The target is the Shiga toxin A subunit from Enterobacteriaceae.

Target sequence: MIKPMYTIIATTLFILPIFSFANDLCFKNLIKEDMCAHASKISSEAGKSLPIKLNDNMSIISINAILNKVLFVARLNYNHEYLSSVYNGDVNVEKKTKSIMQNYSKSSICTNKQTSAFIGLGGEIEYRYVFNDGNVFDTYTITSCE

Starting minibinder sequence: SDVDDFLRSSTSSRFINNLINPIRVAAELPDIAQALARNGLGDELADFLEAAADNIPGLEDILEEMAEKLERRAQ

Backbone model:
């Protein structure tokens, strides 16, 4: 009776391409810099100062690396009801406020030479703003400075 | 080069503060939203803030410039 040894070899060959694809996220540059390692090191170093109180209304509560992405979570010291009352429930004002915040974040990152280089090498930065009840106000990811 | 500067300093206080700077402006979210609600600040405010980003102005300067631009448009 012939054992199916060749079946084991064939199965192994199908696994290898999957591992190659996963590494491409960390090396989206031509200089072979591991941007997942950079994201991890940045988040670890920045995280030493957590929590970071910015004013009475906001603190940064977590900074984590997710592959090539640095994720900042900022907690608002109020809920959606409070913020909505500032603009009388006008959803167009809320939408424009989010747009202004996102456009400023991208402009700030992309005009700074060092943070722009992080993005240009394949790093990503996500800003997430959460209310004091845990609901998300906004999240925005910068993946390109073009 | 900018890449060399990043590689040399990517965990420096300056680099990390530059990552946090957009959040510092977002910390003034109620004031920004109130200004938009009172003045109807549309795409001109977004364009103004975007143009100001290169100078990294303080928040007080941003709000002052925004208010002056809206006053001129209201006339």
């Amino acid at each position: 009776m012939i054992k199916p040894m060749y079946t084991i070899i064939a199965t192994t060959l199908f696994i290898l391409p999957i591992f190659s694809f996963a590494n491409d996220l960390c090396f989206k540059n031509l200089i072979k810099e591991d941007m997942c390692a950079h994201a991890s090191k940045i988040s670890s170093e920045a995280g030493k100062s957590l929590p970071i109180k910015l004013n009475d209304n906001m603190s940064i509560i977590s900074i984590n690396a997710i592959l090539n992405k640095v994720l900042f979570v900022a907690r608002l010291n109020y809920n959606h009801e409070y913020l909505s009352s500032v603009y009388n429930g006008d959803v167009n004002v809320e939408k424009k406020t989010k747009s202004i915040m996102q456009n400023y974040s991208k402009s700030s990152i992309c005009t700074n030479k060092q943070t722009s280089a992080f993005i240009g090498l394949g790093g990503e930065i996500e800003y997430r703003y959460v209310f004091n009840d845990g609901n998300v106000f906004d999240t925005y990811t910068i993946t390109s400075c073009e | 080069s900018d890449v060399d500067d990043f590689l040399r300093s990517s965990t420096s206080s300056r680099f990390i503060n530059n990552l946090i700077n957009p959040i510092r402006v977002a910390a003034e979210l109620p004031d920004i939203a109130q200004a938009l609600a009172r003045n109807g600040l549309g795409d001109e405010l977004a364009d103004f803030l975007e143009a100001a980003a290169d100078n990294i102005p303080g928040l007080e300067d941003i709000l002052e410039e925004m208010a002056e631009k809206l006053e001129r448009r209201a006339q």

Every structure and outcome here comes from a model's prediction of the interface, and none is a laboratory measurement.

Problem. The first trial makes the change Phe15→Trp in the binder's second helix. What does a larger ring do here?

Solution. Predicted affinity decreases, and the starting sequence remains the working design. Phe15 rests against the target's Ile42, Gln114, Thr115 and Phe118, and tryptophan keeps those neighbors without finding new ones. Its extra bulk may fit this site less comfortably. Farther along, the hydrogen bond from binder Glu28 to target Asn55 disappears.

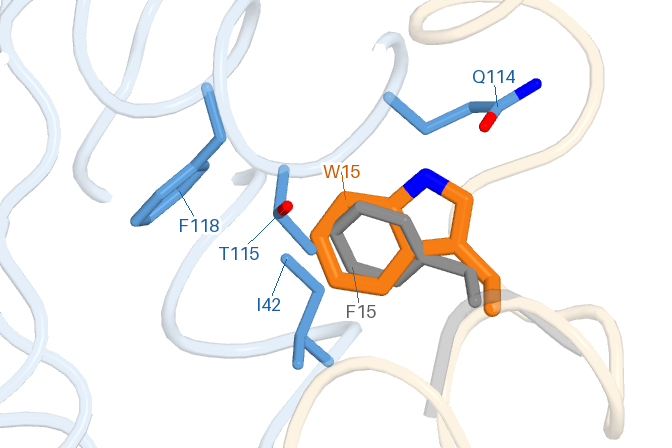
Phe15→Trp beside Ile42, Gln114, Thr115 and Phe118, with the old side chain gray, the new one orange and target residues blue. Throughout, dashed lines are the polar contacts of just the one model drawn; the text counts only contacts that most of the models share.

Problem. What follows when Asn55→Asp puts a negative charge in a binder loop?

Solution. Predicted affinity holds level, and the change is set aside. Neither side chain makes lasting contact with the target, so the charge presumably has nothing there to attract or repel.

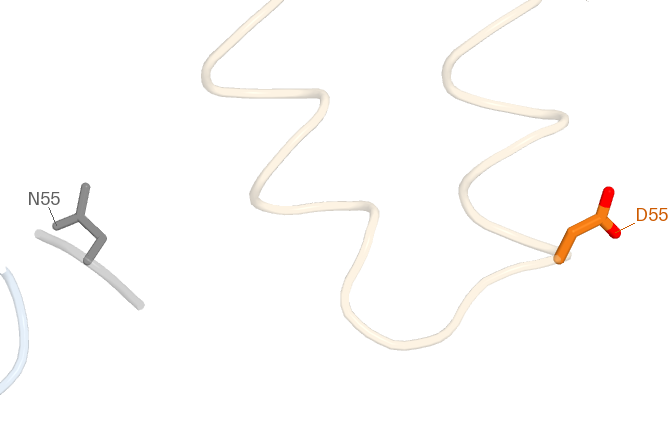
Asn55→Asp, with the old binder laid onto the new pose and no target residue near enough to draw.

Problem. Arg14→Lys exchanges one positive side chain for another in the second helix. Does the choice matter?

Solution. The variant scores alongside the working design and is not kept. Arginine only grazes the target's Gln114, and lysine loses that touch, which apparently contributes little.

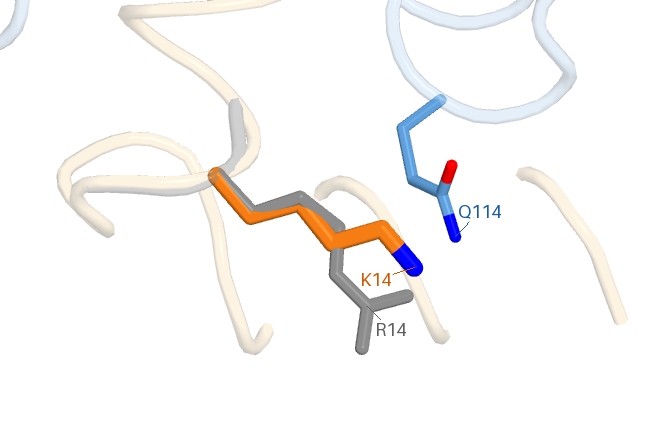
Arg14→Lys near the target's Gln114.

Problem. How does the design respond to Ile62→Leu, which moves a side-chain branch in the fourth helix?

Solution. Predicted affinity is essentially unchanged, so Ile62 stays. Isoleucine brushes the target's Tyr104, while leucine has no regular partner. The bond from binder Glu28 to target Asn55 vanishes again, this time without cost, so its loss is a poor explanation for the tryptophan result.

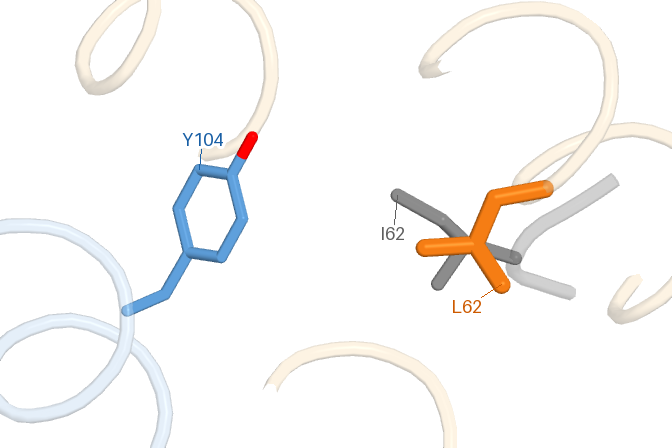
Ile62→Leu near the target's Tyr104.

Problem. Asp43→Leu replaces an acid with a hydrocarbon in the third helix. Which way does the prediction go?

Solution. It shows no clear movement, and Asp43 is retained. Aspartate stands clear of the target, whereas leucine just reaches its Lys96. Binder Leu45 and Leu49 also meet target Tyr104, and binder Lys69 meets target Thr111. New contacts evidently need not raise predicted affinity.

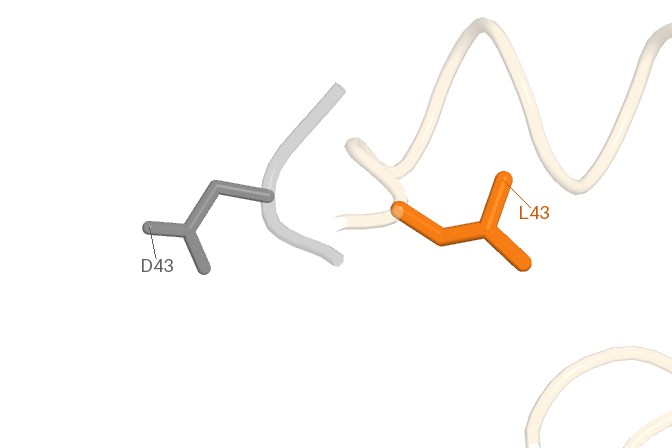
Asp43→Leu, with the old binder laid onto the new pose and no target residue close enough to show.

Problem. What happens with Phe15→His, a smaller and more polar ring in the second helix?

Solution. The design scores on a par with the working design, which keeps Phe15. Histidine holds the target's Gln114 and Thr115 but lets go of Ile42 and Phe118. A new hydrogen bond from binder Ser10 to target His38 may compensate. Taken with tryptophan, this suggests that the site tolerates a smaller ring better than a larger one.

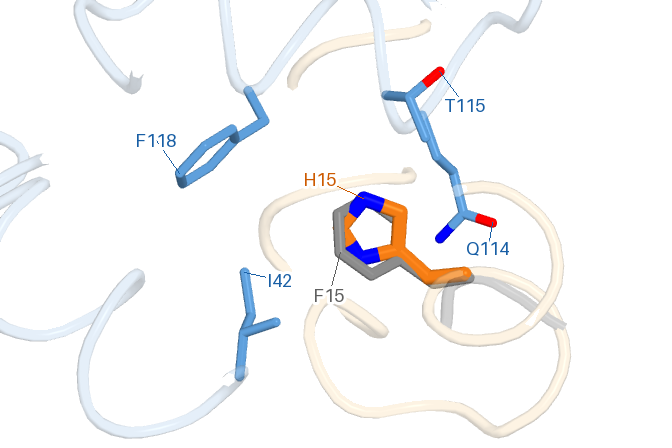
Phe15→His with the target's Ile42, Gln114, Thr115 and Phe118.

Problem. Leu29→Glu introduces an acid into the second helix. How does it fare?

Solution. It scores below the working design and is dropped. Leu29 sits among the target's Leu76, Leu83, Met101 and Phe137, a strongly hydrophobic group. Glutamate loses Leu76, touches Thr97 and forms a hydrogen bond to Tyr78, but that bond probably cannot repay the cost of taking a charged group out of water. Binder Leu36 and Ala37 also lose target Lys96 and Val93, respectively.

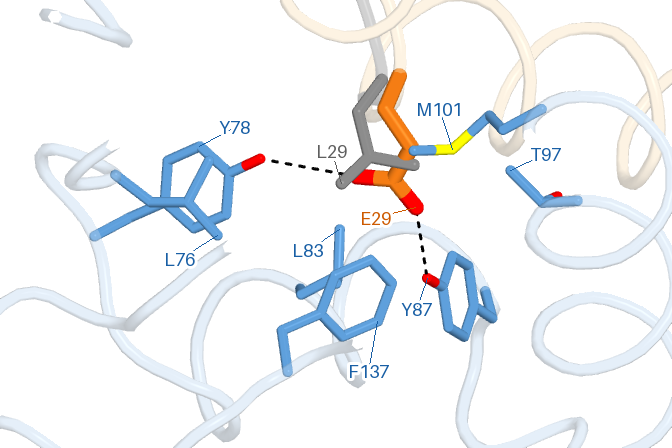
Leu29→Glu among the target's Leu76, Tyr78, Leu83, Tyr87, Thr97, Met101 and Phe137.

Problem. In the first helix, what is the effect of the small, branched side chain brought by Asp5→Val?

Solution. Predicted affinity stays where it is, and so does the working design. Valine settles against the target's Gln114, which aspartate only skims, while binder Glu28 loses its bond to target Asn55. Closer contact with this polar neighbor seems to offer little.

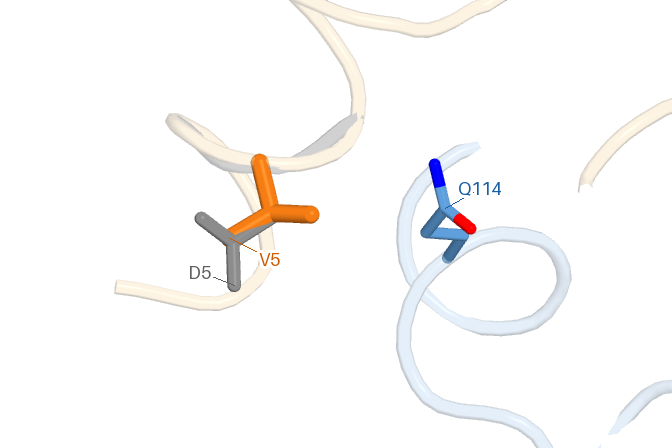
Asp5→Val beside the target's Gln114.

Problem. Arg24→Ile trades a long, charged side chain for a compact, nonpolar one in the second helix. What results?

Solution. The two designs score alike, and Arg24 remains. Isoleucine makes fuller contact with the target's Leu54 than arginine does. The pairing is chemically sensible, but it may bury too little extra surface to count.

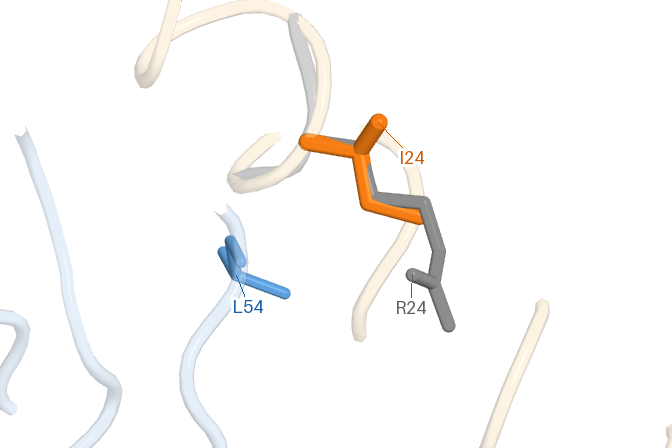
Arg24→Ile beside the target's Leu54.

Problem. What does the third helix make of Glu50→Leu?

Solution. No real difference in predicted affinity appears, and the change is left behind. Glutamate has no consistent target partner, and leucine comes only to the fringe of the target's Asn103, Tyr104 and Ser107. Binder Leu29 adds target Thr97, while binder Glu28 releases target Asn55. Such glancing contacts probably shield little of the leucine from water.

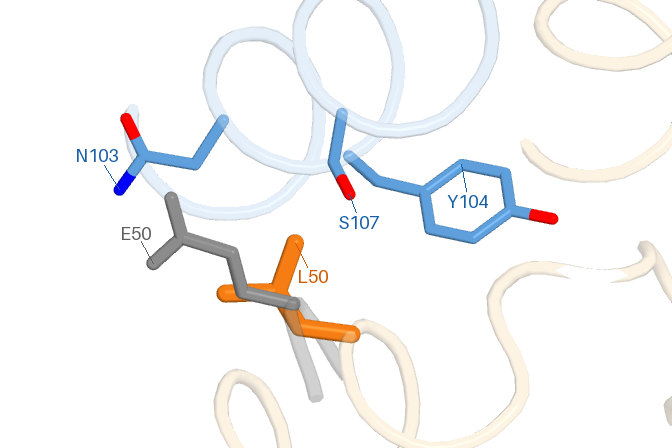
Glu50→Leu near the target's Asn103, Tyr104 and Ser107.

Problem. Asp5→Glu keeps the charge in the first helix and lengthens the side chain. What does the extra reach do?

Solution. This trial ties with the working design, so Asp5 stays. Like valine, glutamate leans more fully on the target's Gln114, and the bond from binder Glu28 to target Asn55 is absent. With charged and nonpolar residues doing equally well, position 5 looks permissive.

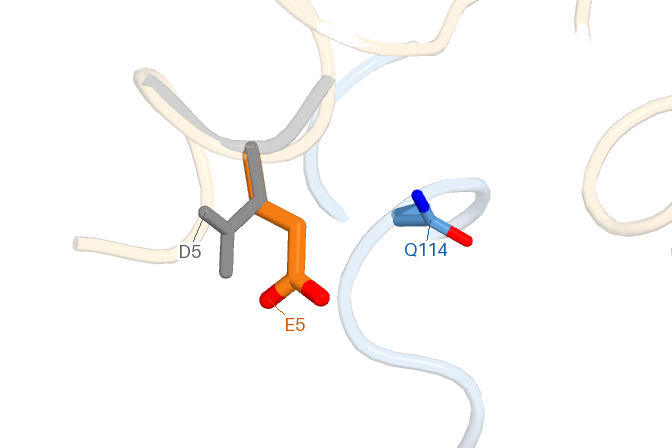
Asp5→Glu beside the target's Gln114.

Problem. How does an aromatic ring behave in the loop after the second helix, through Leu41→Phe?

Solution. Predicted affinity is steady, and the ring is not adopted. Phenylalanine lies against the target's Lys96, which leucine hardly reaches, and binder Ala27 picks up target Leu54. A ring can cover the hydrocarbon part of a lysine, but that appears to add little here.

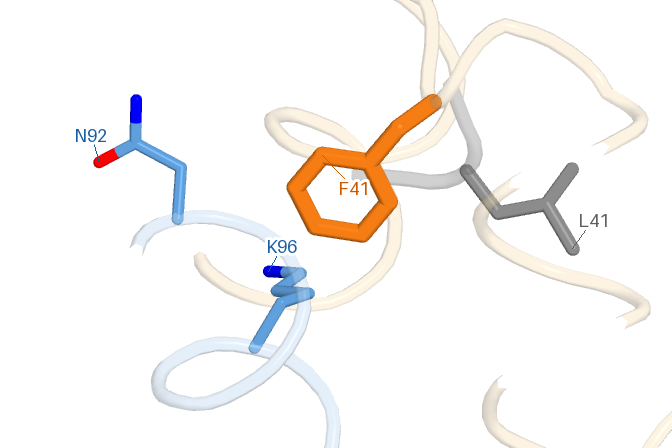
Leu41→Phe near the target's Asn92 and Lys96.

Problem. Leu45→Phe makes the same exchange in the third helix. What is the outcome there?

Solution. The variant scores level with the working design and is set aside. Both side chains merely graze the target's Ile100, so the added bulk finds no new surface. Binder Glu28 again gives up its bond to target Asn55.

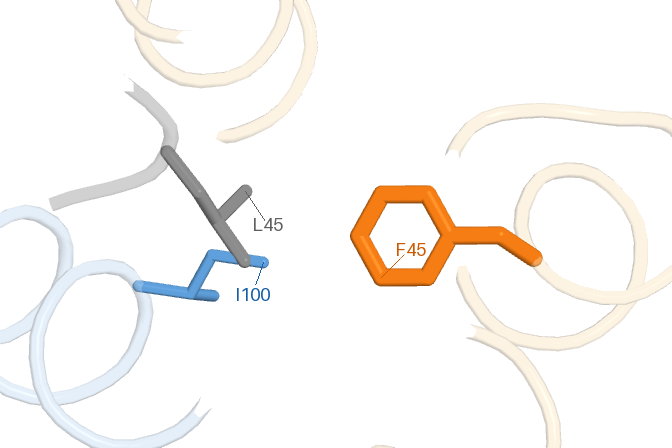
Leu45→Phe near the target's Ile100, with the old binder laid onto the new pose.

Problem. And what does Leu29→Phe do in the second helix?

Solution. Predicted affinity increases greatly, and this becomes the working design. Phenylalanine leaves leucine's partners on the target, Leu76, Leu83, Met101 and Phe137, and lies against Thr97 and Ile100 instead.

Its neighbors shift too. Binder Ile23 gains target Tyr129, binder Ala26 gains target Met101, and binder Ala27 gains target Leu54. Meanwhile, binder Glu28, Pro30 and Leu36 part from target Asn55, Tyr78 and Lys96, respectively. The pattern suggests that the helix settles differently on the target, and the benefit may come from this new seating more than from the ring's own contacts.

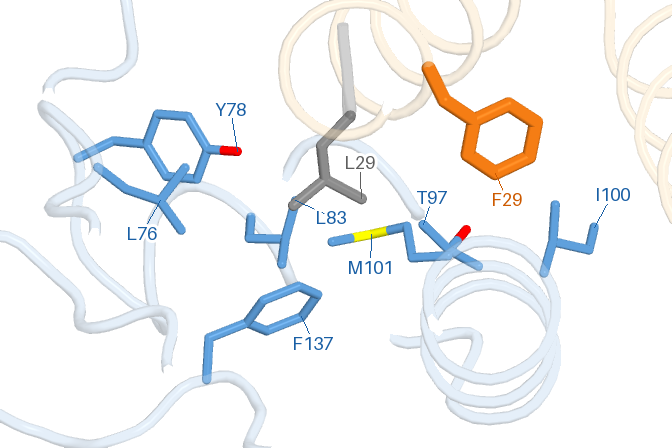
Leu29→Phe with the target's Leu76, Tyr78, Leu83, Thr97, Ile100, Met101 and Phe137.

Problem. With Phe29 in place, what comes of Pro30→Met at the next position?

Solution. The new design scores above the working design and replaces it. Proline touches only the target's Met101, while methionine also reaches Leu76 and Phe137, reoccupying the hydrophobic patch that residue 29 has left. Binder Phe29 gains target Met101 and binder Leu45 gains target Tyr87, although binder Leu49 loses target Val93. Longer nonpolar reach is a likely reason for the gain. Replacing proline also restores a backbone NH, which may steady the helix.

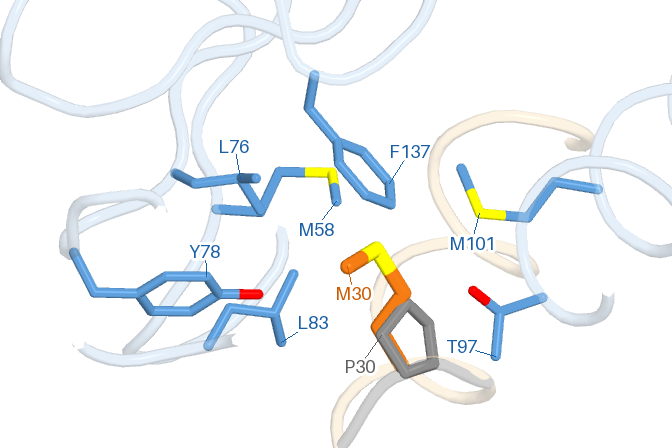
Pro30→Met among the target's Met58, Leu76, Tyr78, Leu83, Thr97, Met101 and Phe137.

Problem. The working design now carries Leu29→Phe/Pro30→Met. How does it take Leu49→Arg in the third helix?

Solution. Predicted affinity hardly moves, and Leu49 is kept. Leucine contacts the target's Lys96 and Ile100, while arginine contacts Val93 and Lys96. Binder Met30 gains target Leu83, but binder Arg24 and Phe29 lose target Leu54 and Met101, respectively. Arginine's long stem may stand in for leucine while its charge stays in water.

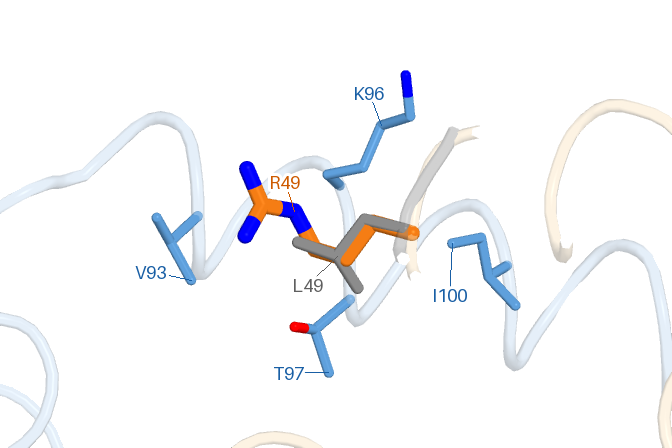
Leu49→Arg near the target's Val93, Lys96, Thr97 and Ile100.

Problem. Met30→Leu swaps a flexible chain for a shorter, branched one. How do they compare?

Solution. They score much alike, and Met30 stays. Leucine keeps the target's Met101 and Phe137 but misses Leu76, and binder Arg24 slips off target Leu54. Neither the sulfur nor the Leu76 contact seems essential, since both side chains reach Phe137 and both avoid proline's backbone constraint.

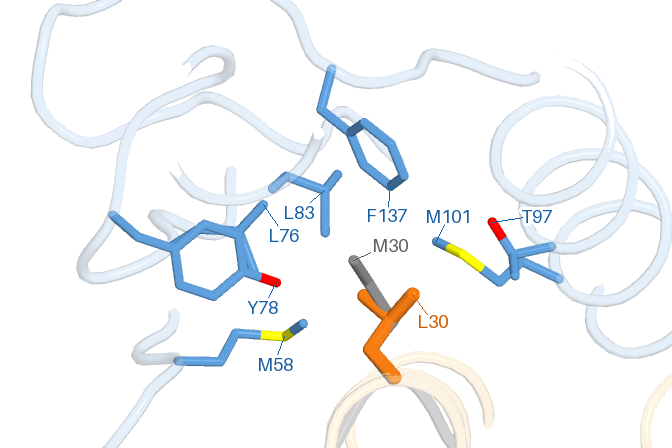
Met30→Leu among the target's Met58, Leu76, Tyr78, Leu83, Thr97, Met101 and Phe137.

Problem. What happens if Phe29→Leu restores the original residue beside Met30?

Solution. Predicted affinity is little changed, and the working design retains Phe29. Leucine loses the target's Met101 but keeps Thr97 and Ile100, without returning to its original site. Binder Ala33, Leu49 and Glu60 gain target Tyr87, Val93 and Tyr104, respectively. Met30 may now maintain the new seating, making the ring dispensable. The worth of a change depends on the sequence around it.

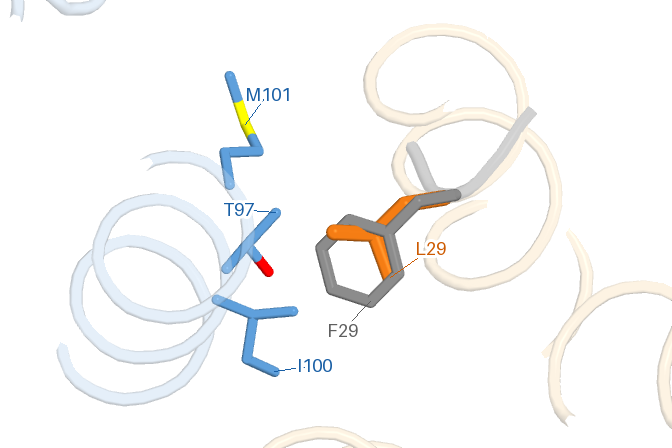
Phe29→Leu beside the target's Thr97, Ile100 and Met101.

Problem. Asp31→Leu removes an acid from the second helix. What does that do?

Solution. The variant scores even with the working design and is not taken up. Aspartate forms hydrogen bonds to the target's Asn55 and Asn57, which leucine can only brush. Binder Ser9 gains a bond to target Gln114, and binder Leu49 gains target Val93. These may offset the loss, or the aspartate's bonds may be worth little more than bonds to water.

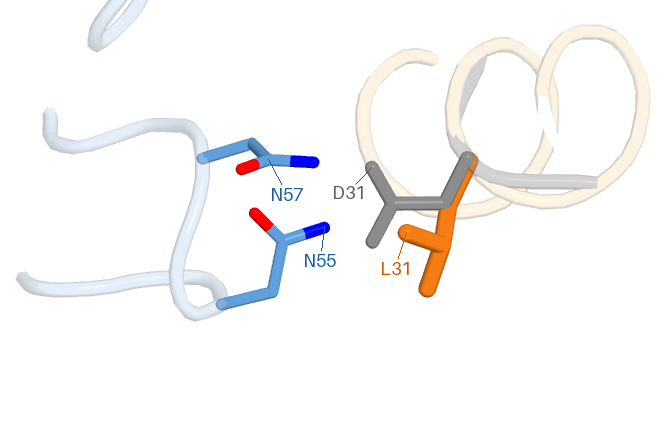
Asp31→Leu beside the target's Asn55 and Asn57.

The best design overall carries Leu29→Phe/Pro30→Met. It scores far above the start, with a confidently predicted interface.

Final sequence: SDVDDFLRSSTSSRFINNLINPIRVAAEFMDIAQALARNGLGDELADFLEAAADNIPGLEDILEEMAEKLERRAQ

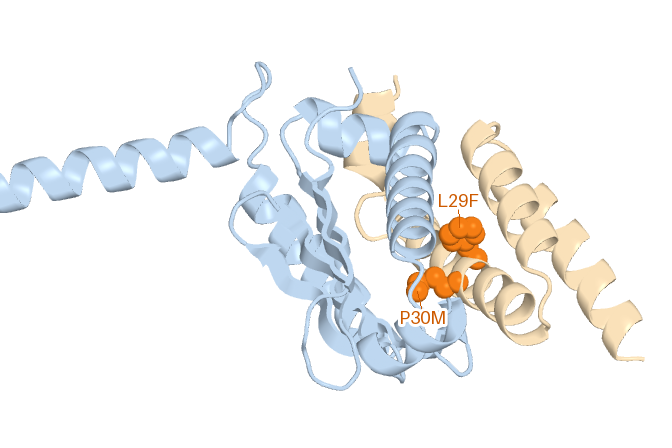
The final complex, with the target pale blue, the binder pale orange and the side chains that differ from the start as orange spheres.

The predictions favor a binder that lays a largely hydrophobic helix along this target. Binder Leu19, Pro22 and Ile23 form its center, together covering the target's Leu54, Ile60, Phe72, Ile109, Ile125, Tyr127 and Tyr129. From the first helix, binder Phe6 rests on target Met35, His38, Phe118 and Leu121. These positions go untested, so their importance is inferred from contacts alone.

The clearest preferences lie at binder positions 29 and 30. Position 29 favors a nonpolar side chain against target Thr97 and Ile100, with phenylalanine well ahead of leucine beside Pro30 and either serving beside Met30. Position 30 favors methionine or leucine reaching target Met101 and Phe137. Position 15, by target Gln114 and Thr115, accepts phenylalanine or histidine.

The models disfavor tryptophan at 15, an acid in the hydrophobic patch that 29 first occupies, and proline at 30 once Phe29 is present. Extra hydrophobic contact at the margins brings no clear gain in predicted affinity, so those positions can stay polar where they already are.